# A minibinder against a Leptolinea nucleotidyltransferase family protein

Target, a nucleotidyltransferase family protein from Leptolinea sp. (possibly one domain of it): MCMNNRLPMLINKIEGSKTELIDRFHIKQLSLFGSYIRGTETPESDLDILVSFSILPSLFEFVDLQLFLTDLLGVKVDLVILDDLKPFLSHNILHEKINIL

Starting minibinder, 94 residues: SNVEIERVEVEREPDGALVVRVLFRLENGERLGVKARRIGENRFLFASALQRLDGSFALSSARAEDVRAESPDVLIFTIELEDGERVRVRVRLQ

Structure prediction before any mutation:
């Protein structure tokens, strides 16, 4: 069993920033998926985050969010916008995700 | 390759942290945004994203490879693009 399971700590950090994520970044939904949820992550794995927005971001607003989450979580994040998700990928993600917001 | 620097923006976040944003237009018309936030004298956090022609976003491996002070008011960022091309961006802080 891996002694470095970071998932509970990552969830706590996201929940602790809920007000800023909603108010500053206009996040409507935020979910984790991918290798961190399956427990198959490696030190090289990005944290996969699925987001939706009440107000769609500009390019730099999206970059701002990526940097905010990377700084907050101490791990590289891979942001995927729900509205941009290809139909094939959405089926797999919807069955594996953990909703945080 | 034919990469254009469309915009360089310098600002301070509310906590006083220096932030530099560089917008590139890539040869295929896609746009790359790179953001650097100072966290120490010579230390920066970087983030980047690509906006594709259909408007969707993707994360990018583009990063600042080197940042150095040319003077107290001028920084030089060397940004490595995904194709390995390096672009030097001269940024005046005031």
């Amino acid at each position: 069993m891996c002694m470095n399971n970071r998932l509970p700590m990552l969830i706590n950090k996201i929940e602790g920033s809920k007000t800023e994520l909603i108010d500053r970044f206009h996040i409507k939904q935020l979910s984790l998926f991918g290798s961190y949820i399956r427990g198959t992550e490696t030190p090289e794995s990005d944290l996969d985050i699925l987001v939706s927005f009440s107000i769609l971001p500009s390019l730099f607003e999206f970059v701002d969010l990526q940097l905010f989450l990377t700084d907050l979580l101490g791990v590289k994040v891979d942001l995927v916008i729900l509205d941009d998700l290809k139909p094939f990928l959405s089926h797999n993600i919807l069955h594996e995700k953990i909703n945080i917001l | 390759s034919n990469v254009e620097i469309e915009r360089v923006e310098v600002e301070r976040e509310p906590d006083g942290a220096l932030v530099v944003r560089v917008l590139f237009r890539l040869e295929n018309g896609e746009r790359l945004g790179v953001k650097a936030r100072r966290i120490g004298e010579n230390r920066f956090l970087f983030a980047s994203a690509l906006q594709r022609l259909d408007g969707s976003f993707a994360l990018s491996s583009a990063r600042a490879e080197d940042v150095r002070a040319e003077s107290p008011d001028v920084l030089i960022f060397t940004i490595e693009l995904e194709d390995g091309e390096r672009v030097r961006v001269r940024v005046r802080l005031q």

The site centres on a target helix that presents hydrophobic L59, F60, F62, V63 and L67 alongside polar Q66 and acidic D64 and D71. Target P57, S58, D78, I81 and D84 lie nearby. The binder meets this surface mainly with its β-strands.

All structures and outcomes here come from computation, not experiment. Each mutant is made from the incumbent, the best design so far, and compared with it.

## L59P

Predicted binding is stronger for L59P than for the starting design. This binder loop position touches target D78 as either leucine or proline. Elsewhere, the backbone of binder S48 gains a hydrogen bond to target Q66, while binder K35 loses contact with target V63. Proline restricts the backbone, so it may help by settling the loop and neighbouring strands. L59P is carried forward.

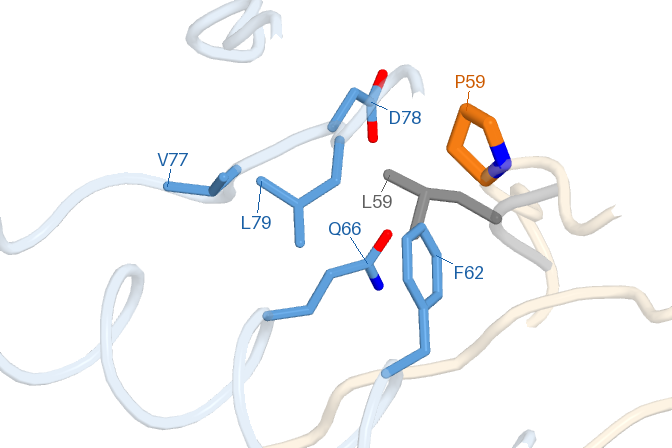
L59P near target F62, Q66 and D78, with the old side chain gray, the new one orange and target residues blue. In every panel, a dashed line is a polar contact in that particular model; the text follows the consensus of the predictions, so the two can differ.

## L45Y

Carrying L45Y, the design is probably a much weaker binder than the incumbent. On the binder's fourth strand, leucine rests against target D71, whereas tyrosine only grazes D71 and L67. The longer, rigid ring seems unable to sit where leucine does. L45 stays.

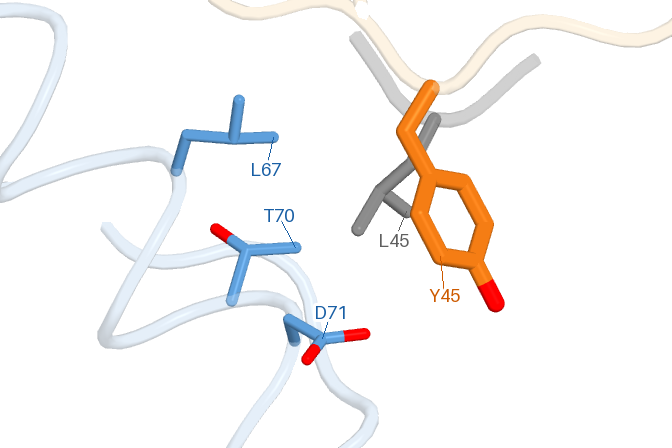
L45Y with target L67, T70 and D71.

## R21L

Set against the incumbent, R21L is predicted to bind less well. Arginine on the binder's second strand lies against target F60 and forms a salt bridge with target D64. Leucine keeps only the F60 contact, and binder R7 now reaches that ring too. The loss could reflect the missing charge, the shorter side chain or both. R21 stays.

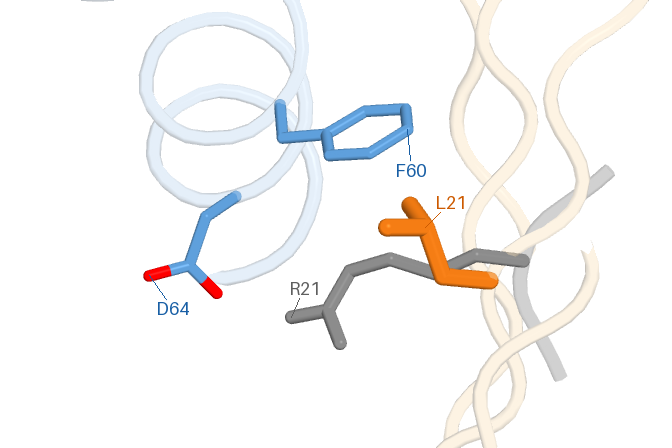
R21L with target F60 and D64.

## R37S

The modelled interaction suffers badly with R37S. Arginine on the binder's third strand forms a salt bridge with target D71; serine, short and neutral, merely brushes target L67. Binder L45 also loses target D71, and binder A47 loses target Q66. This suggests that the charge pair secures this end of the helix. The swap is dropped.

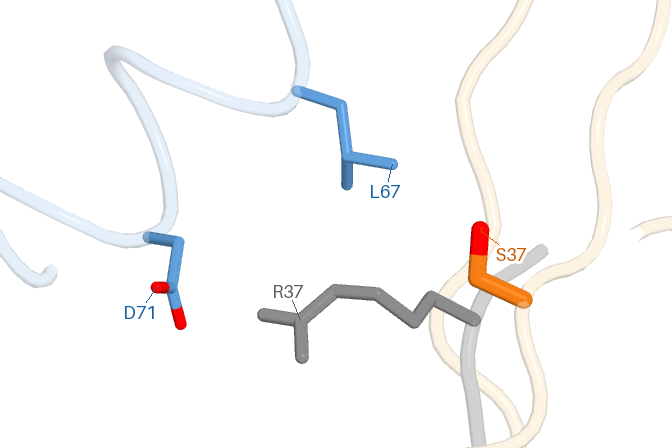
R37S with target L67 and D71.

## F57W

The prediction for F57W is that binding is sharply down. Phenylalanine on the binder's fifth strand nestles among target P57, S58, L59, F62 and I81. With tryptophan, the complex has no reliable modelled arrangement, so there are no new contacts to read. The double ring may be too large for this hydrophobic patch. F57 stays.

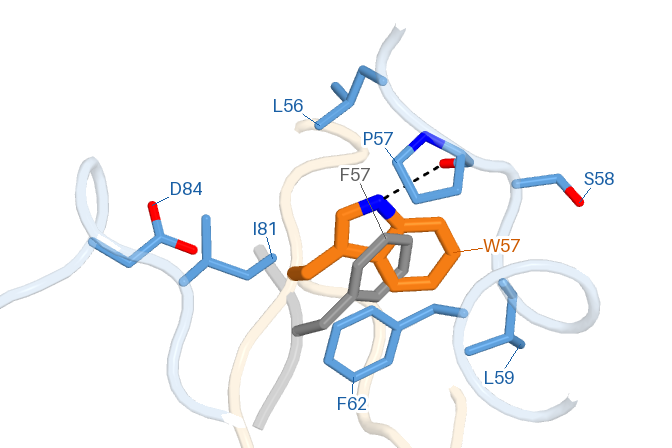
F57W with target P57, S58, L59, F62 and I81.

## F57I

According to the prediction, F57I makes the binder about as good at holding the target as before. Isoleucine keeps target L59 and F62 but gives up P57, S58 and I81, and binder P59 leaves target D78. Hydrophobic contact with target L59 and F62 appears to be enough, even without a ring. With no clear gain, the incumbent stands.

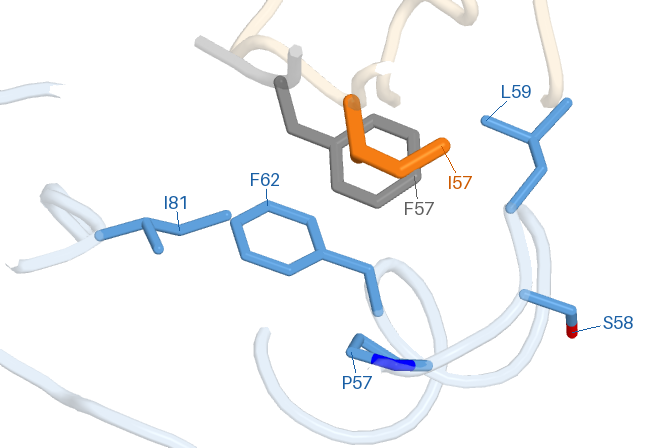
F57I with target P57, S58, L59, F62 and I81.

## A49E

Predicted binding for A49E falls far below the incumbent's. Alanine on the binder's fourth strand sits against target F62, and the glutamate mutant cannot be placed on the target with confidence. Glutamate brings both bulk and charge to a hydrophobic contact, and either could be responsible. The swap is dropped.

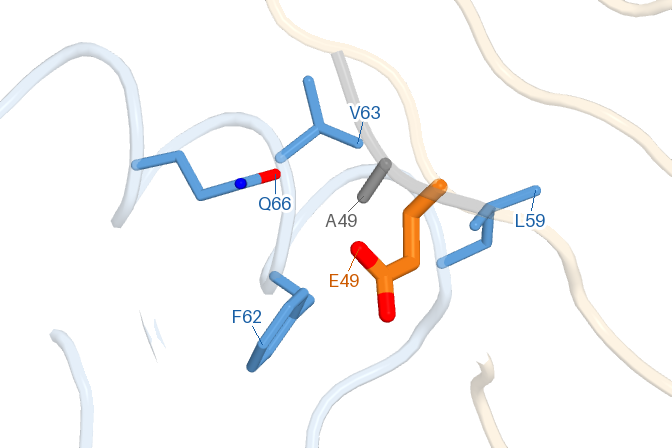
A49E with target L59, F62, V63 and Q66.

## A49L

With A49L, the design is probably a far weaker binder. Again, alanine's contact with target F62 gives way to an uncertain placement of the binder. Leucine is chemically suited to a hydrophobic surface, so size looks like the problem it shares with glutamate. A49 stays.

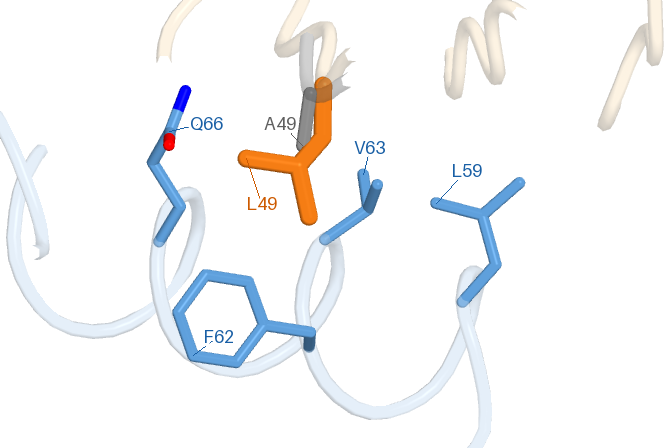
A49L with target L59, F62, V63 and Q66.

## K35I

K35I comes out ahead of the incumbent in predicted binding. Lysine on the binder's third strand touches target D64 and L67 and forms a salt bridge with D64. Isoleucine gives up the bridge, keeps both contacts and adds target F60 and V63. Covering this largely nonpolar face seems to be worth more than the charge pair. The incumbent becomes L59P/K35I.

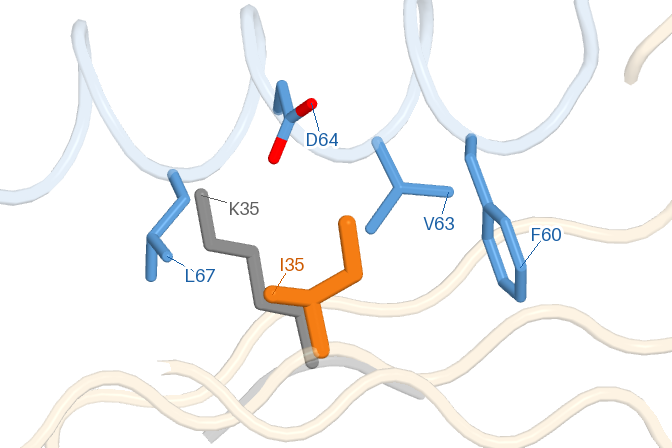
K35I with target F60, V63, D64 and L67.

## R21Y

The modelled interaction is essentially unaffected by R21Y. Like leucine earlier, tyrosine keeps target F60 and loses the salt bridge to target D64, so the bridge is not essential here. A ring may cover F60 better than leucine does, though the comparison is imperfect because binder position 35 has since changed. R21 stays.

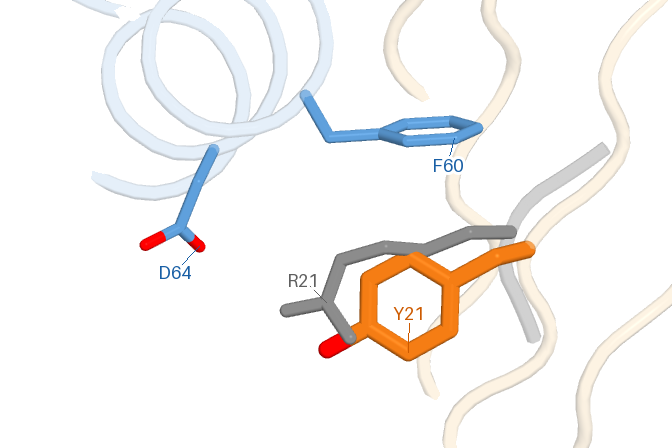
R21Y with target F60 and D64.

## A47V

For A47V, predicted binding is down. Alanine on the binder's fourth strand meets target Q66 and L67, and valine adds V63. Other binder residues gain contacts too, including L45 with target T70, but binder I35 loses target F60 and L67. The branched side chain may shift the sheet and spoil a better fit next door. A47 stays.

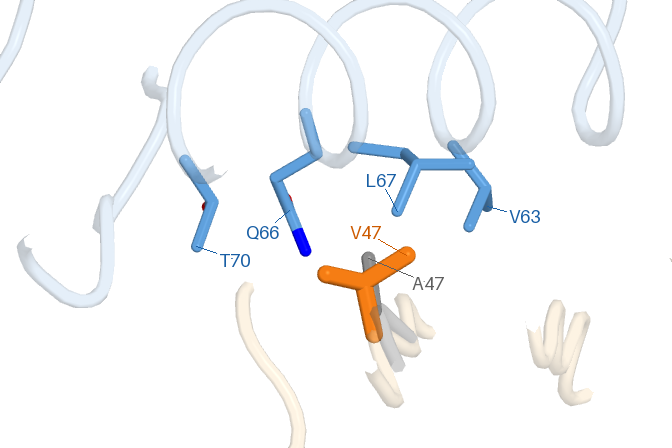
A47V with target V63, Q66, L67 and T70.

## A49I

A49I is predicted to make the binder much worse at holding the target. Isoleucine reaches target L59, V63 and Q66 as well as alanine's partner F62. However, binder I35 loses target F60, and binder S48 loses its backbone hydrogen bond to target Q66. Together with glutamate and leucine, this suggests that bulk here props the strand away from the helix. The swap is dropped.

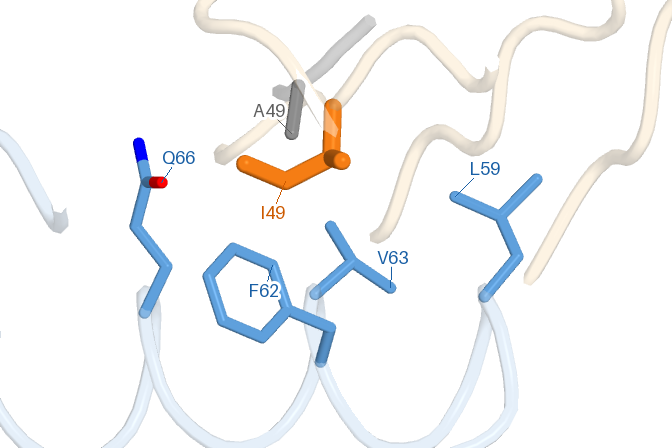
A49I with target L59, F62, V63 and Q66.

## F46H

Predicted binding strength for F46H is higher than for the incumbent. Either ring, on the binder's fourth strand, only skims target L67. Binder P59 trades target D78 for F62, binder R21 loses its salt bridge to target D64, and binder R63 comes near the likewise positive target K76. These contacts do not explain the gain. The incumbent becomes L59P/K35I/F46H.

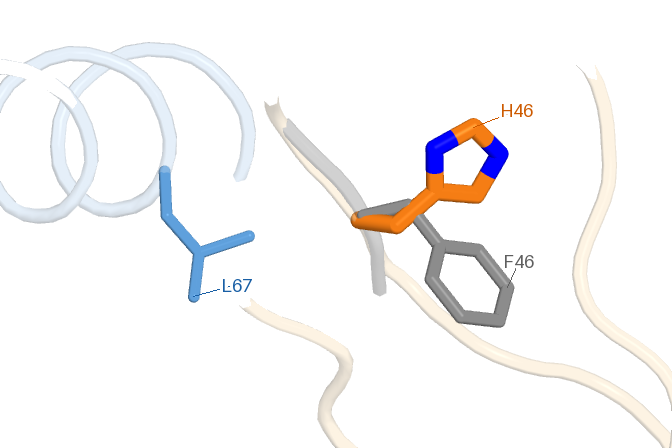
F46H with target L67.

## A47V with H46 in place

Carrying A47V, this incumbent is also probably a weaker binder. Valine again adds target V63 to Q66 and L67, and binder I35 again loses target F60. Binder L45 moves from target D71 to T70, and binder R21 regains its bridge to target D64. The repeated loss supports the idea that space at position 47 is tight. A47 stays.

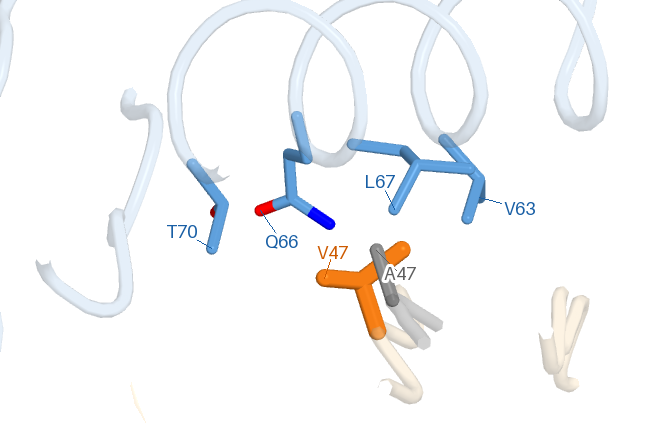
A47V in the H46 background, with target V63, Q66, L67 and T70.

## I35V

In predicted binding, I35V is hard to distinguish from the incumbent. Valine keeps target V63 and L67 but no longer reaches F60 or D64. Binder E9 touches target F60 as binder L23 leaves it, and the bridge from binder R21 to target D64 returns. These shifts may offset the shorter reach, or V63 and L67 may be the contacts that matter most. I35 stays.

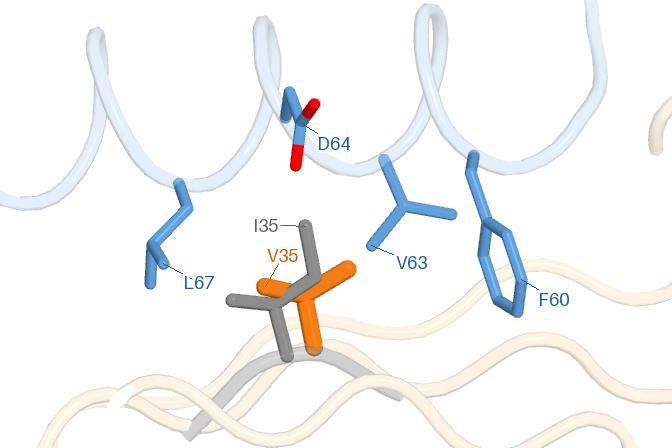
I35V with target F60, V63, D64 and L67.

## Q51R

The computed interaction changes little with Q51R. Glutamine and arginine on the binder's fourth strand both lie against target L59. Each can presumably offer its methylene groups to the leucine, while the added charge finds no partner. Q51 stays.

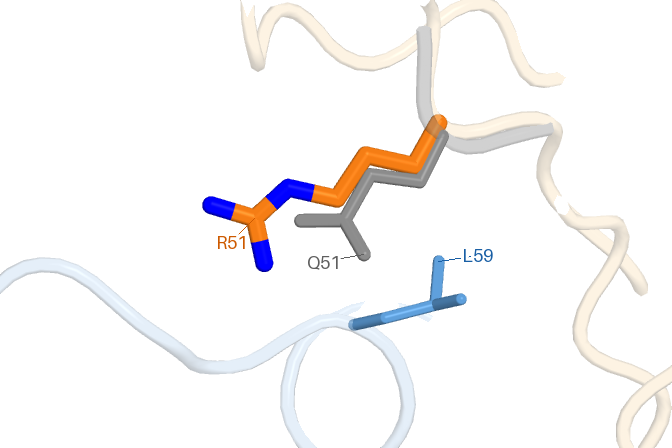
Q51R with target L59.

## R31L

Predicted binding for R31L is about flat. On the binder's third strand, both side chains make only glancing contact with target L59, although binder P59 gains target L79 in the mutant. The position seems too peripheral for extra hydrophobicity to help. R31 stays.

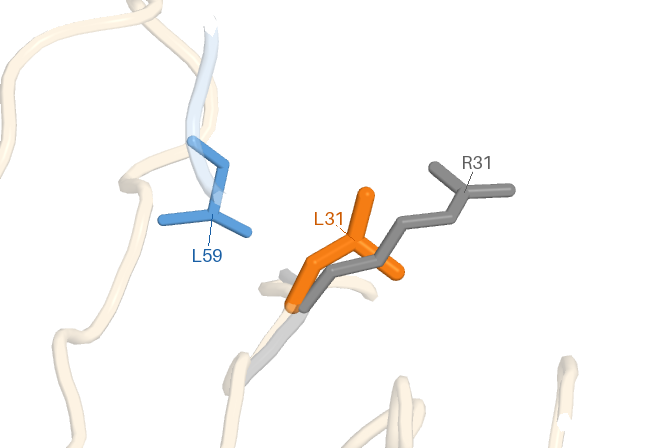
R31L with target L59.

## The best design

L59P/K35I/F46H is the best design overall, with a confidently modelled interface and far stronger predicted binding than the start.

Its sequence: SNVEIERVEVEREPDGALVVRVLFRLENGERLGVIARRIGENRFLHASALQRLDGSFAPSSARAEDVRAESPDVLIFTIELEDGERVRVRVRLQ

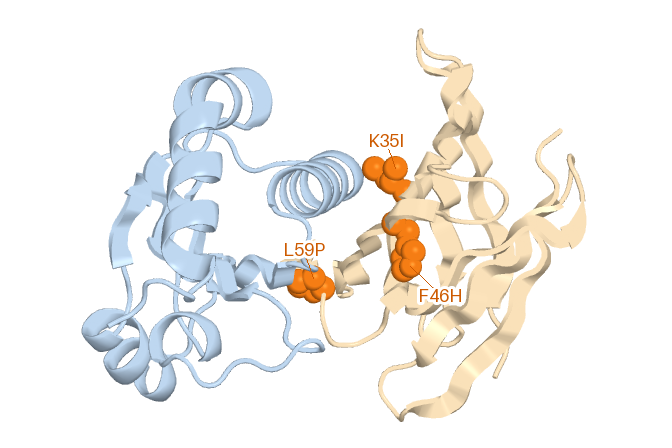
The whole final complex, with the target pale blue, the binder pale orange and the side chains that differ from the start as orange spheres.

## What this target wants

The predictions favor a sheet lying close against the target's hydrophobic helix. Binder positions 47 and 49 do best as alanine, facing target Q66/L67 and F62 respectively. Between them, the binder S48 backbone hydrogen bonds to target Q66.

Around this centre, moderate hydrophobic side chains are favored: isoleucine or valine at binder 35 over target V63 and L67, phenylalanine or isoleucine at binder 57 against target L59 and F62, and leucine at binder 45. Binder R37, paired with target D71, appears important, whereas salt bridges to target D64 look dispensable. Arginine or tyrosine suits binder 21 beside target F60.

Proline at binder 59 and histidine at 46 are also favored, for less clear reasons, while binder 31 and 51 tolerate the swaps tried. The predictions argue against larger side chains at binder 47 and 49, even when they add contacts, and against tyrosine at 45, tryptophan at 57, leucine at 21 and serine at 37.